# Designing an antibody against a DUF3820 family protein

Our target is a DUF3820 family protein: MNLGSSPDPNHLIELANYKMPFGKYEGRYLANIPEYYFVWFKQKGFPEGKLGRMMAEMYELKLNGLEGLVQKLIKK

Our starting antibody Fv, with heavy (HC) and light (LC) chains each numbered sequentially: VH: EVQLVESGGGLVQPGGSLRLSCATSGYTLSLLLIHWVRQAPGKGLEWVASIIISSGTTNYNQRFKGRFTISLDKSKRTAYLQMNSLRAEDTAVYYCASNDIDGVYYWGQGTLVTVSS VL: DIQMTQSPSSLSASVGDRVTITCRASQSIIDGLLILLHWYQQKPGKAPKVLISYANKLQSGVPSRFSGSGSGTDFTLTISSLQPEDFATYYCQHYDSRRLTFGQGTKVEIK

Co-folded model of the target and the binder:
């Protein structure tokens, strides 16, 4: 069991394929939503639960210029 | 295979300027960032600056107080480090490095900058 | 900013020894999606070469005697059976907040 020392590959795939369930970018992969939209949520608070965690994680990747790490994992 | 080649190093007097180049070749579409990292003789690795290829966003080690500027010419696939107001303590081998979408880091061979009277 | 502190600064060991190098972060770095901590080998006169990515992912072409582990603030590079070609300086590197941070390095000398 590989706890705590490496990223979870299944989580990365899930993040890459997670779609926004509402709002201006409903239906779009989080990886393909512009950073400014995440900045707004960062200031107001991300949604609770799984969506909020996914959005916060994607925001960190975008902030650091690393969203390409998960964009390559997008399925059709 | 990705290759990075630095150039532009040399001997320069204190107070002088140099521009270093980092030419990238091979499968460069997967590259995410370009970094400049230096190593003074007998010392460790020290980060200088980075640029996010997609956005052009730059970030700098504040230790250099704005004396160094990173830039990127995407059409030439070449990054630059403009170094001004050089001091003896800037003497080092300067490397460019880049990470790709798989998290692989590529390094150039380095270019020596010597700041001496 | 997160600072990375390596220990020891240097060590001397014999061929066949198990070698352990530690990198300690000033703040926890495991709280995110990816552990952006990497290990490099550098031989005199050469550019650094990445050995381990994401704390524990062995890079292609790197011998299996190298391994990485750790989480939070404490990270370890292990060489299970030191070979003559492993004489080098080793660095940990972290990327976060658009910054690269290197440990100060650990010089491994063959006894």
């Amino acid at each position: 069991m590989n706890l705590g020392s490496s990223p979870d590959p299944n989580h990365l795939i899930e993040l890459a394929n997670y779609k926004m369930p509402f709002g201006k970018y409903e239906g779009r992969y989080l990886a393909n939503i512009p950073e400014y939209y995440f900045v707004w949520f960062k200031q107001k608070g991300f949604p609770e639960g799984k969506l909020g965690r996914m959005m916060a994680e994607m925001y960190e990747l975008k902030l650091n210029g690393l969203e390409g790490l998960v964009q390559k994992l997008i399925k059709k | 295979e990705v290759q990075l080649v630095e150039s532009g190093g040399g001997l320069v007097q204190p107070g002088g300027s140099l521009r270093l180049s980092c030419a990238t070749s091979g499968y460069t579409l997967s590259l995410l960032l370009i970094h400049w990292v230096r190593q003074a003789p007998g010392k460790g690795l020290e980060w200088v600056a980075s640029i996010i290829i997609s956005s052009g966003t730059t970030n700098y080690n504040q230790r250099f107080k704005g004396r160094f500027t990173i830039s990127l010419d995407k059409s030439k696939r070449t990054a630059y480090l403009q170094m001004n107001s050089l001091r003896a303590e800037d003497t080092a081998v300067y490397y460019c490095a880049s990470n790709d979408i798989d998290g692989v880091y590529y390094w150039g061979q380095g270019t020596l900058v010597t700041v001496s009277s | 900013d997160i600072q990375m502190t390596q220990s020891p600064s240097s060590l001397s060991a014999s061929v066949g020894d198990r070698v352990t190098i530690t990198c300690r972060a000033s703040q926890s770095i495991i709280d995110g999606l990816l552990i952006l901590l990497h290990w490099y080998q550098q031989k005199p006169g050469k550019a650094p070469k990445v050995l381990i990515s994401y704390a524990n992912k062995l890079q292609s072409g790197v011998p299996s005697r190298f391994s990485g582990s750790g989480s939070g603030t404490d990270f370890t590079l292990t060489i299970s059976s030191l070979q003559p070609e492993d004489f080098a300086t080793y660095y940990c590197q972290h990327y976060d907040s658009r910054r690269l941070t290197f440990g100060q390095g650990t010089k491994v000398e063959i006894k």

Every structure and effect here is a prediction, and none rests on a binding measurement.

## 1. HC G103->K / LC L34->Y

We begin with these two mutations, and predicted affinity falls sharply. HC G103 in CDR-H3 had grazed target L69, and LC L34 in CDR-L1 rested against target P7. Both replacements are bulkier, so crowding is plausible, but with no reliable pose we cannot blame either.

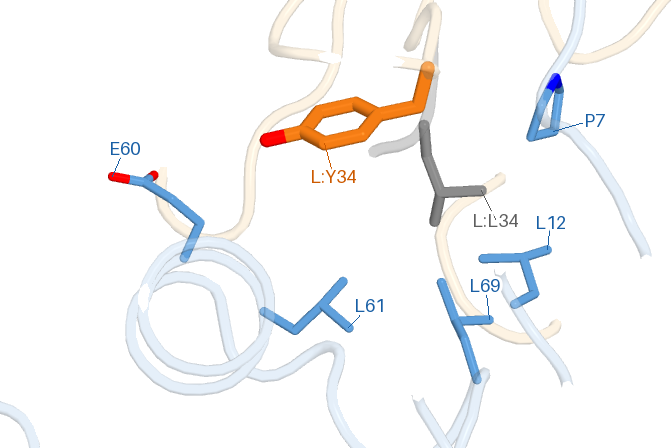
LC L34->Y, overlaid on the earlier pose near target P7 and L61, with the old side chain gray, the new one orange and target residues blue. Each close-up shows one of several predicted models, with close polar atoms joined by dashes; the discussion ignores those that don't recur across predictions.

## 2. LC S97->N

The predicted effect of LC S97->N is positive. Serine and asparagine at this CDR-L3 position make the same backbone hydrogen bond to target N64, so the contacts don't explain the gain. We carry N97 forward.

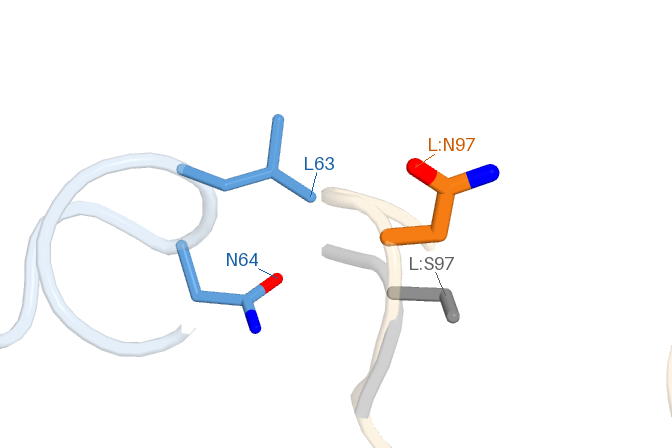
LC S97->N beside target L63 and N64.

## 3. HC L32->F

HC L32->F is predicted to be very harmful. The CDR-H1 leucine nestled against L66 and L69 on a target helix, and phenylalanine yields no dependable pose. Its rigid ring probably fits this hydrophobic patch poorly.

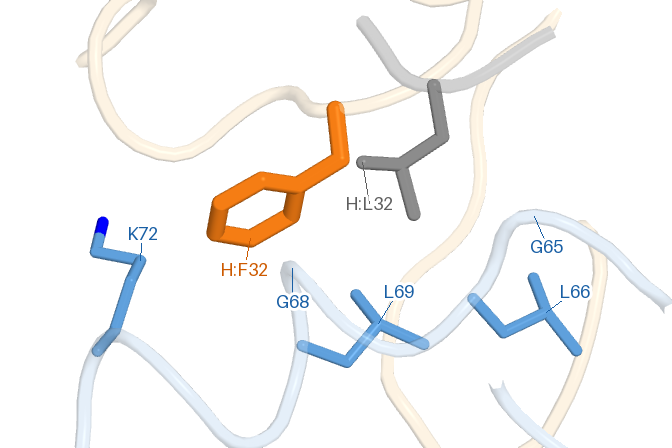
HC L32->F near target L66 and L69.

## 4. LC Y95->N

With LC Y95->N, predicted affinity falls. The CDR-L3 tyrosine did two jobs: hydrogen bonding to the backbone of target N64, and lying against target N64 and L66. Asparagine only brushes N64, presumably for lack of reach, and HC L32 also loses target L66.

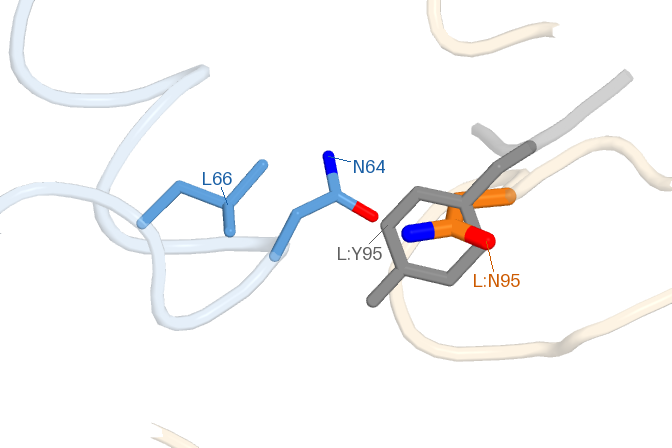
LC Y95->N with target N64 and L66.

## 5. HC D100->Q / LC N97->S

This pair is predicted to diminish binding greatly. HC D100 in CDR-H3 had only skimmed target L69, and the variant has no trustworthy pose. Restoring serine undoes our earlier gain, but the starting design docked with that serine, so glutamine likely contributes.

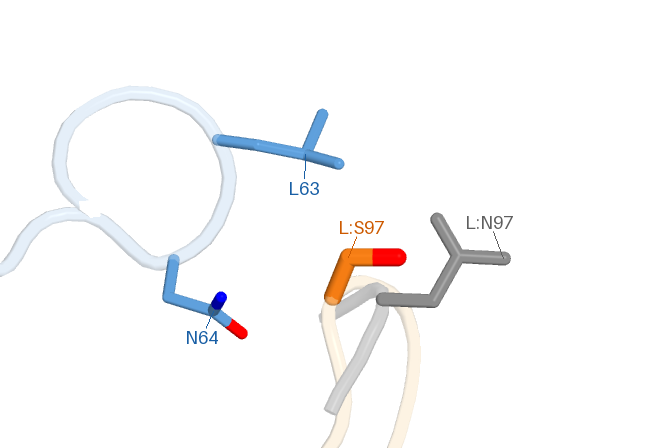
LC N97->S next to target L63 and N64.

## 6. HC S54->R / LC D96->K

Together, these are predicted to boost binding. In CDR-H2, serine had no lasting contact, whereas the long, positive arginine forms a salt bridge with target E67. In CDR-L3, lysine gives up a hydrogen bond to target N64 but removes a negative charge near target E60. Both plausibly suit this acidic surface, though we cannot divide the credit. We keep both.

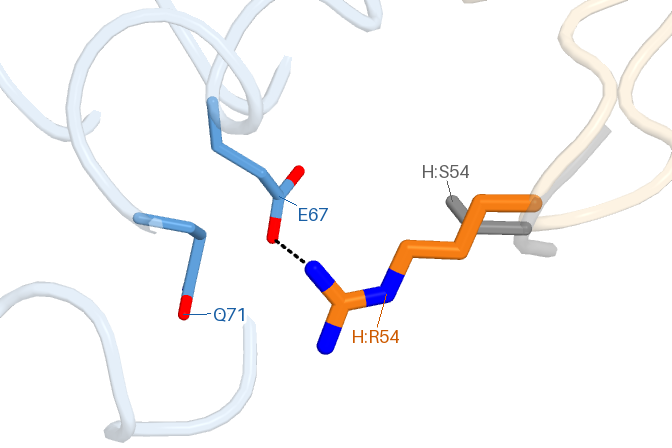
HC S54->R with target E67 and Q71.

## 7. HC D100->Y

HC D100->Y is predicted to be harmless, with no clear gain either. Tyrosine finds no stable partner in place of aspartate's faint contact with target L69. HC L32 gains target G68 while HC D102 loses its salt bridge to target K72, changes that may offset each other. We stay with aspartate.

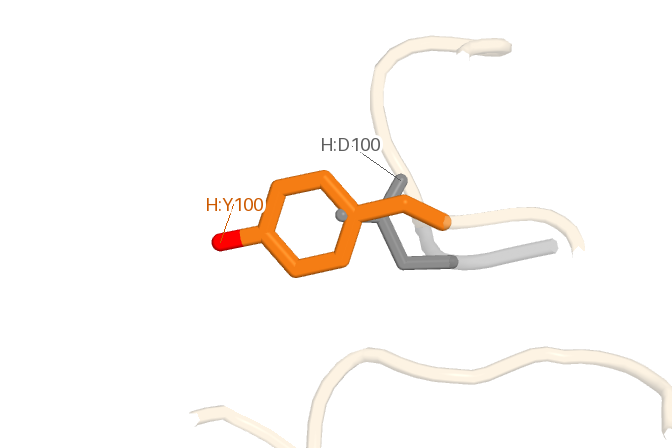
HC D100->Y, with no target residue close enough to draw.

## 8. LC Y95->L

For LC Y95->L, the predicted effect is negative. Leucine still leans on target N64, but loses the hydrogen bond and the contact with target L66. Alongside the asparagine result, this suggests the site needs both tyrosine's large ring and its hydroxyl.

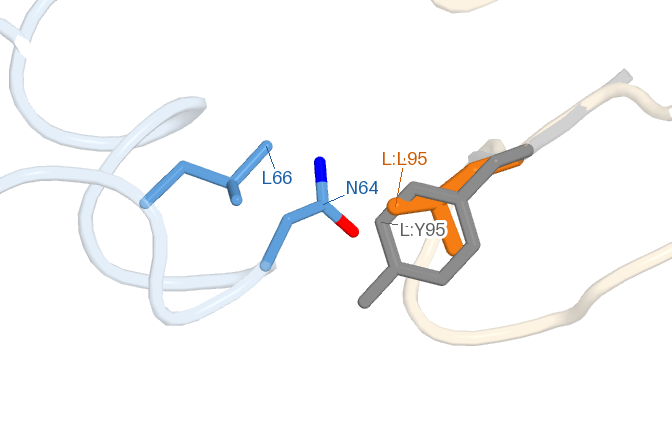
LC Y95->L beside target N64 and L66.

## 9. HC D100->N / LC L34->R / LC A55->S

Predicted affinity drops steeply with this trio, and no convincing pose emerges. LC A55 in CDR-L2 had no regular contact and HC D100 very little, while LC L34 lay against target P7. Putting a charge at that nonpolar contact is a reasonable suspect, but this variant doesn't isolate it.

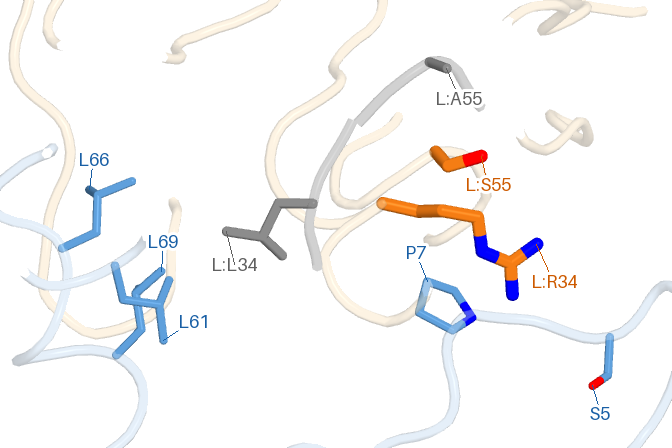
LC L34->R / LC A55->S near target S5, P7 and L61.

## 10. HC R54->S / HC I101->P / LC N97->S

This combination is predicted to be harmful. HC S54 gives up the salt bridge to target E67, while LC S97 retains its backbone bond. In CDR-H3, proline meets target L69 where isoleucine met G68 and K72. Since two earlier mutations are reversed as well, we cannot judge proline alone.

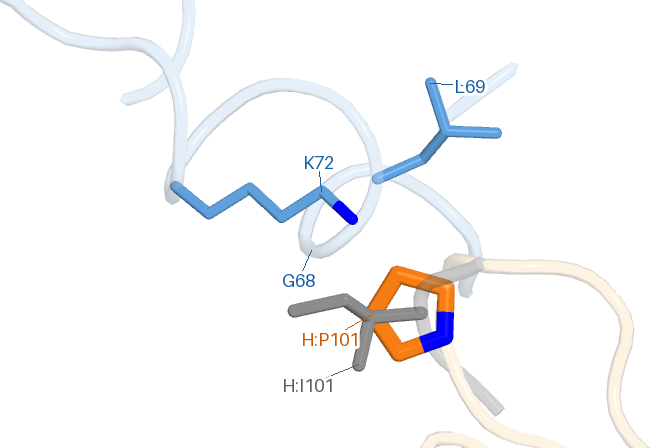
HC I101->P with target G68, L69 and K72.

## 11. HC L32->F / LC G32->I

Here the predicted effect is negative. The antibody shifts, and HC F32 sits against target N64 and G65 instead of L66 and L69. LC I32 in CDR-L1 reaches target A56 and E57, where glycine only grazed E60. But HC I52 loses target G65 and HC R54 loses its salt bridge, so the new contacts apparently come at too high a price.

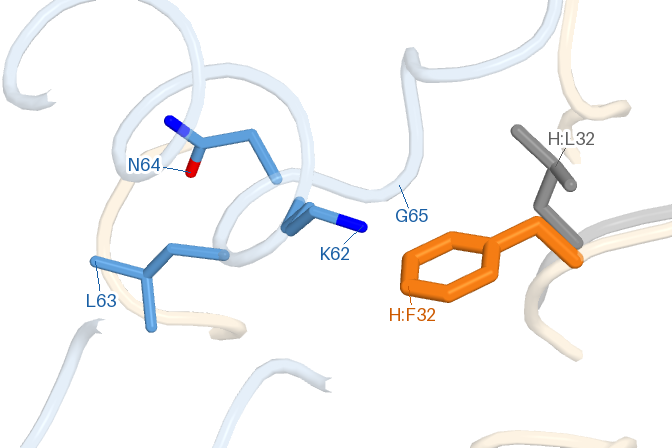
HC L32->F near target N64 and G65, with the old binder overlaid on the new pose.

## 12. HC L32->Q / LC Y54->V / LC Y95->N

These three are predicted to diminish binding severely. Again the pose moves. Polar HC Q32 leaves the target's leucines for G65, LC V54 loses tyrosine's light contacts from CDR-L2, and LC N95 loses the bond to target N64. Both HC L32 and LC Y95 had rested on target L66, so replacing them together probably weakens a central anchor.

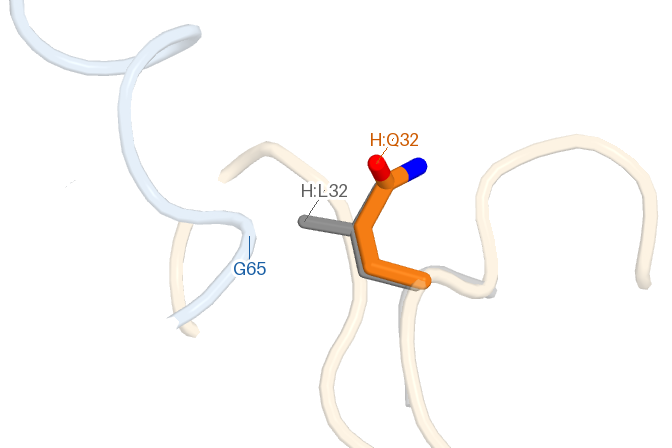
HC L32->Q beside target G65, with the old binder overlaid on the new pose.

## 13. HC I101->S / LC D31->G / LC A55->T

With these mutations, predicted affinity rises. LC T55 reaches the target's N-terminal loop, touching G4 and hydrogen bonding to its backbone, which alanine did not do. HC S101 largely lets go of target G68 and K72, while HC L32 gains G68. LC position 31 has no steady contact either way, though glycine removes a negative charge and may relax CDR-L1. None earns the credit alone, and all three join the best design so far.

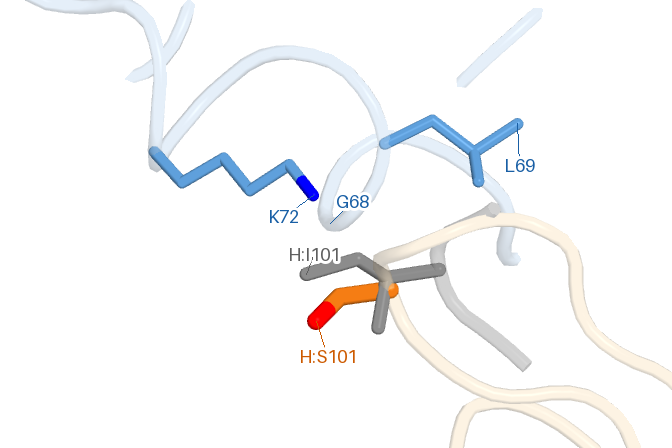
HC I101->S with target G68, L69 and K72.

## 14. LC G32->I / LC K57->R / LC R98->K

This variant is predicted to diminish binding. LC I32 adds contacts with target A56, E57 and E60, but the rest of the picture is loss. In CDR-L2, R57 leaves target S6, and T55 lets go of target G4. In CDR-L3, K98 keeps the salt bridge to target E35 but drops arginine's hydrogen bonds to target L63 and N64, hinting that charge alone is not enough.

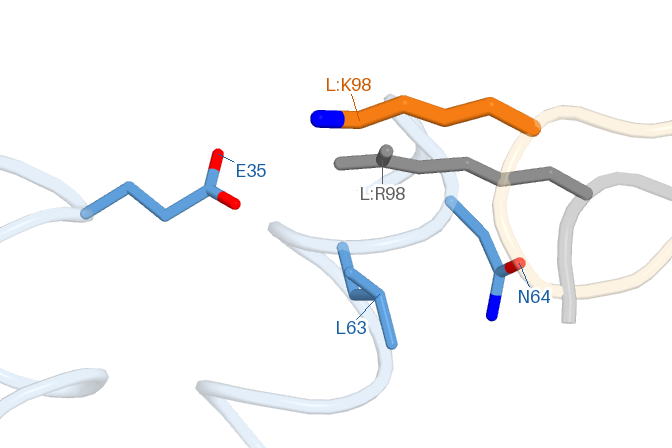
LC R98->K with target E35, L63 and N64.

## 15. HC L32->F / LC R98->K

The predicted effect is strongly negative. Phenylalanine again lands on target N64 and G65 in a shifted pose, and HC R54 loses target E67. This time LC K98 holds no steady contact at all. Every variant with HC F32 has fared poorly, which fits a site shaped for leucine.

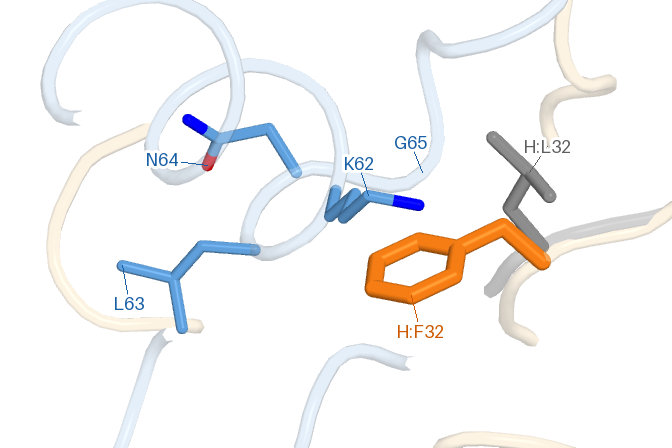
HC L32->F near target N64 and G65, with the old binder overlaid on the new pose.

## What the predictions favor

Our best design overall is variant 13: VH: EVQLVESGGGLVQPGGSLRLSCATSGYTLSLLLIHWVRQAPGKGLEWVASIIIRSGTTNYNQRFKGRFTISLDKSKRTAYLQMNSLRAEDTAVYYCASNDSDGVYYWGQGTLVTVSS VL: DIQMTQSPSSLSASVGDRVTITCRASQSIIGGLLILLHWYQQKPGKAPKVLISYTNKLQSGVPSRFSGSGSGTDFTLTISSLQPEDFATYYCQHYKNRRLTFGQGTKVEIK

It carries HC S54->R / HC I101->S / LC D31->G / LC A55->T / LC D96->K / LC S97->N. Its predicted binding is far better than the starting design's, with moderate confidence in the interface.

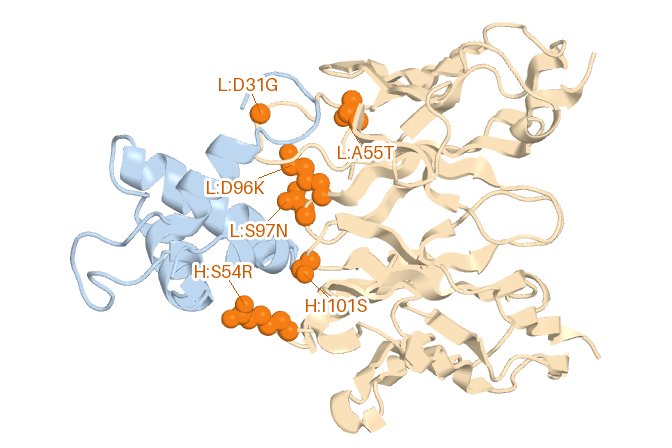
The final complex, with the target pale blue, the binder pale orange and side chains that differ from the start as orange spheres.

So what does this target want? The predictions favor aliphatic side chains on its hydrophobic surface: HC L32 and LC L36 at target L66, and LC L33 and L34 around target L61. Around target L63 and N64, they favor the hydrogen bonds of LC Y95, N97 and R98. At the target's N-terminal loop, they favor small polar partners, LC T55 and N56.

They also favor complementary charges: HC R54 for target E67, LC R98 for target E35, HC D102 for target K72, and lysine over aspartate at LC 96 near target E60.

Avoid phenylalanine at HC 32 and smaller substitutes for LC Y95. Be wary, too, of glutamine at HC 32, isoleucine at LC 32, bulky or charged residues at LC 34 and lysine at LC 98, although we saw those only alongside other mutations.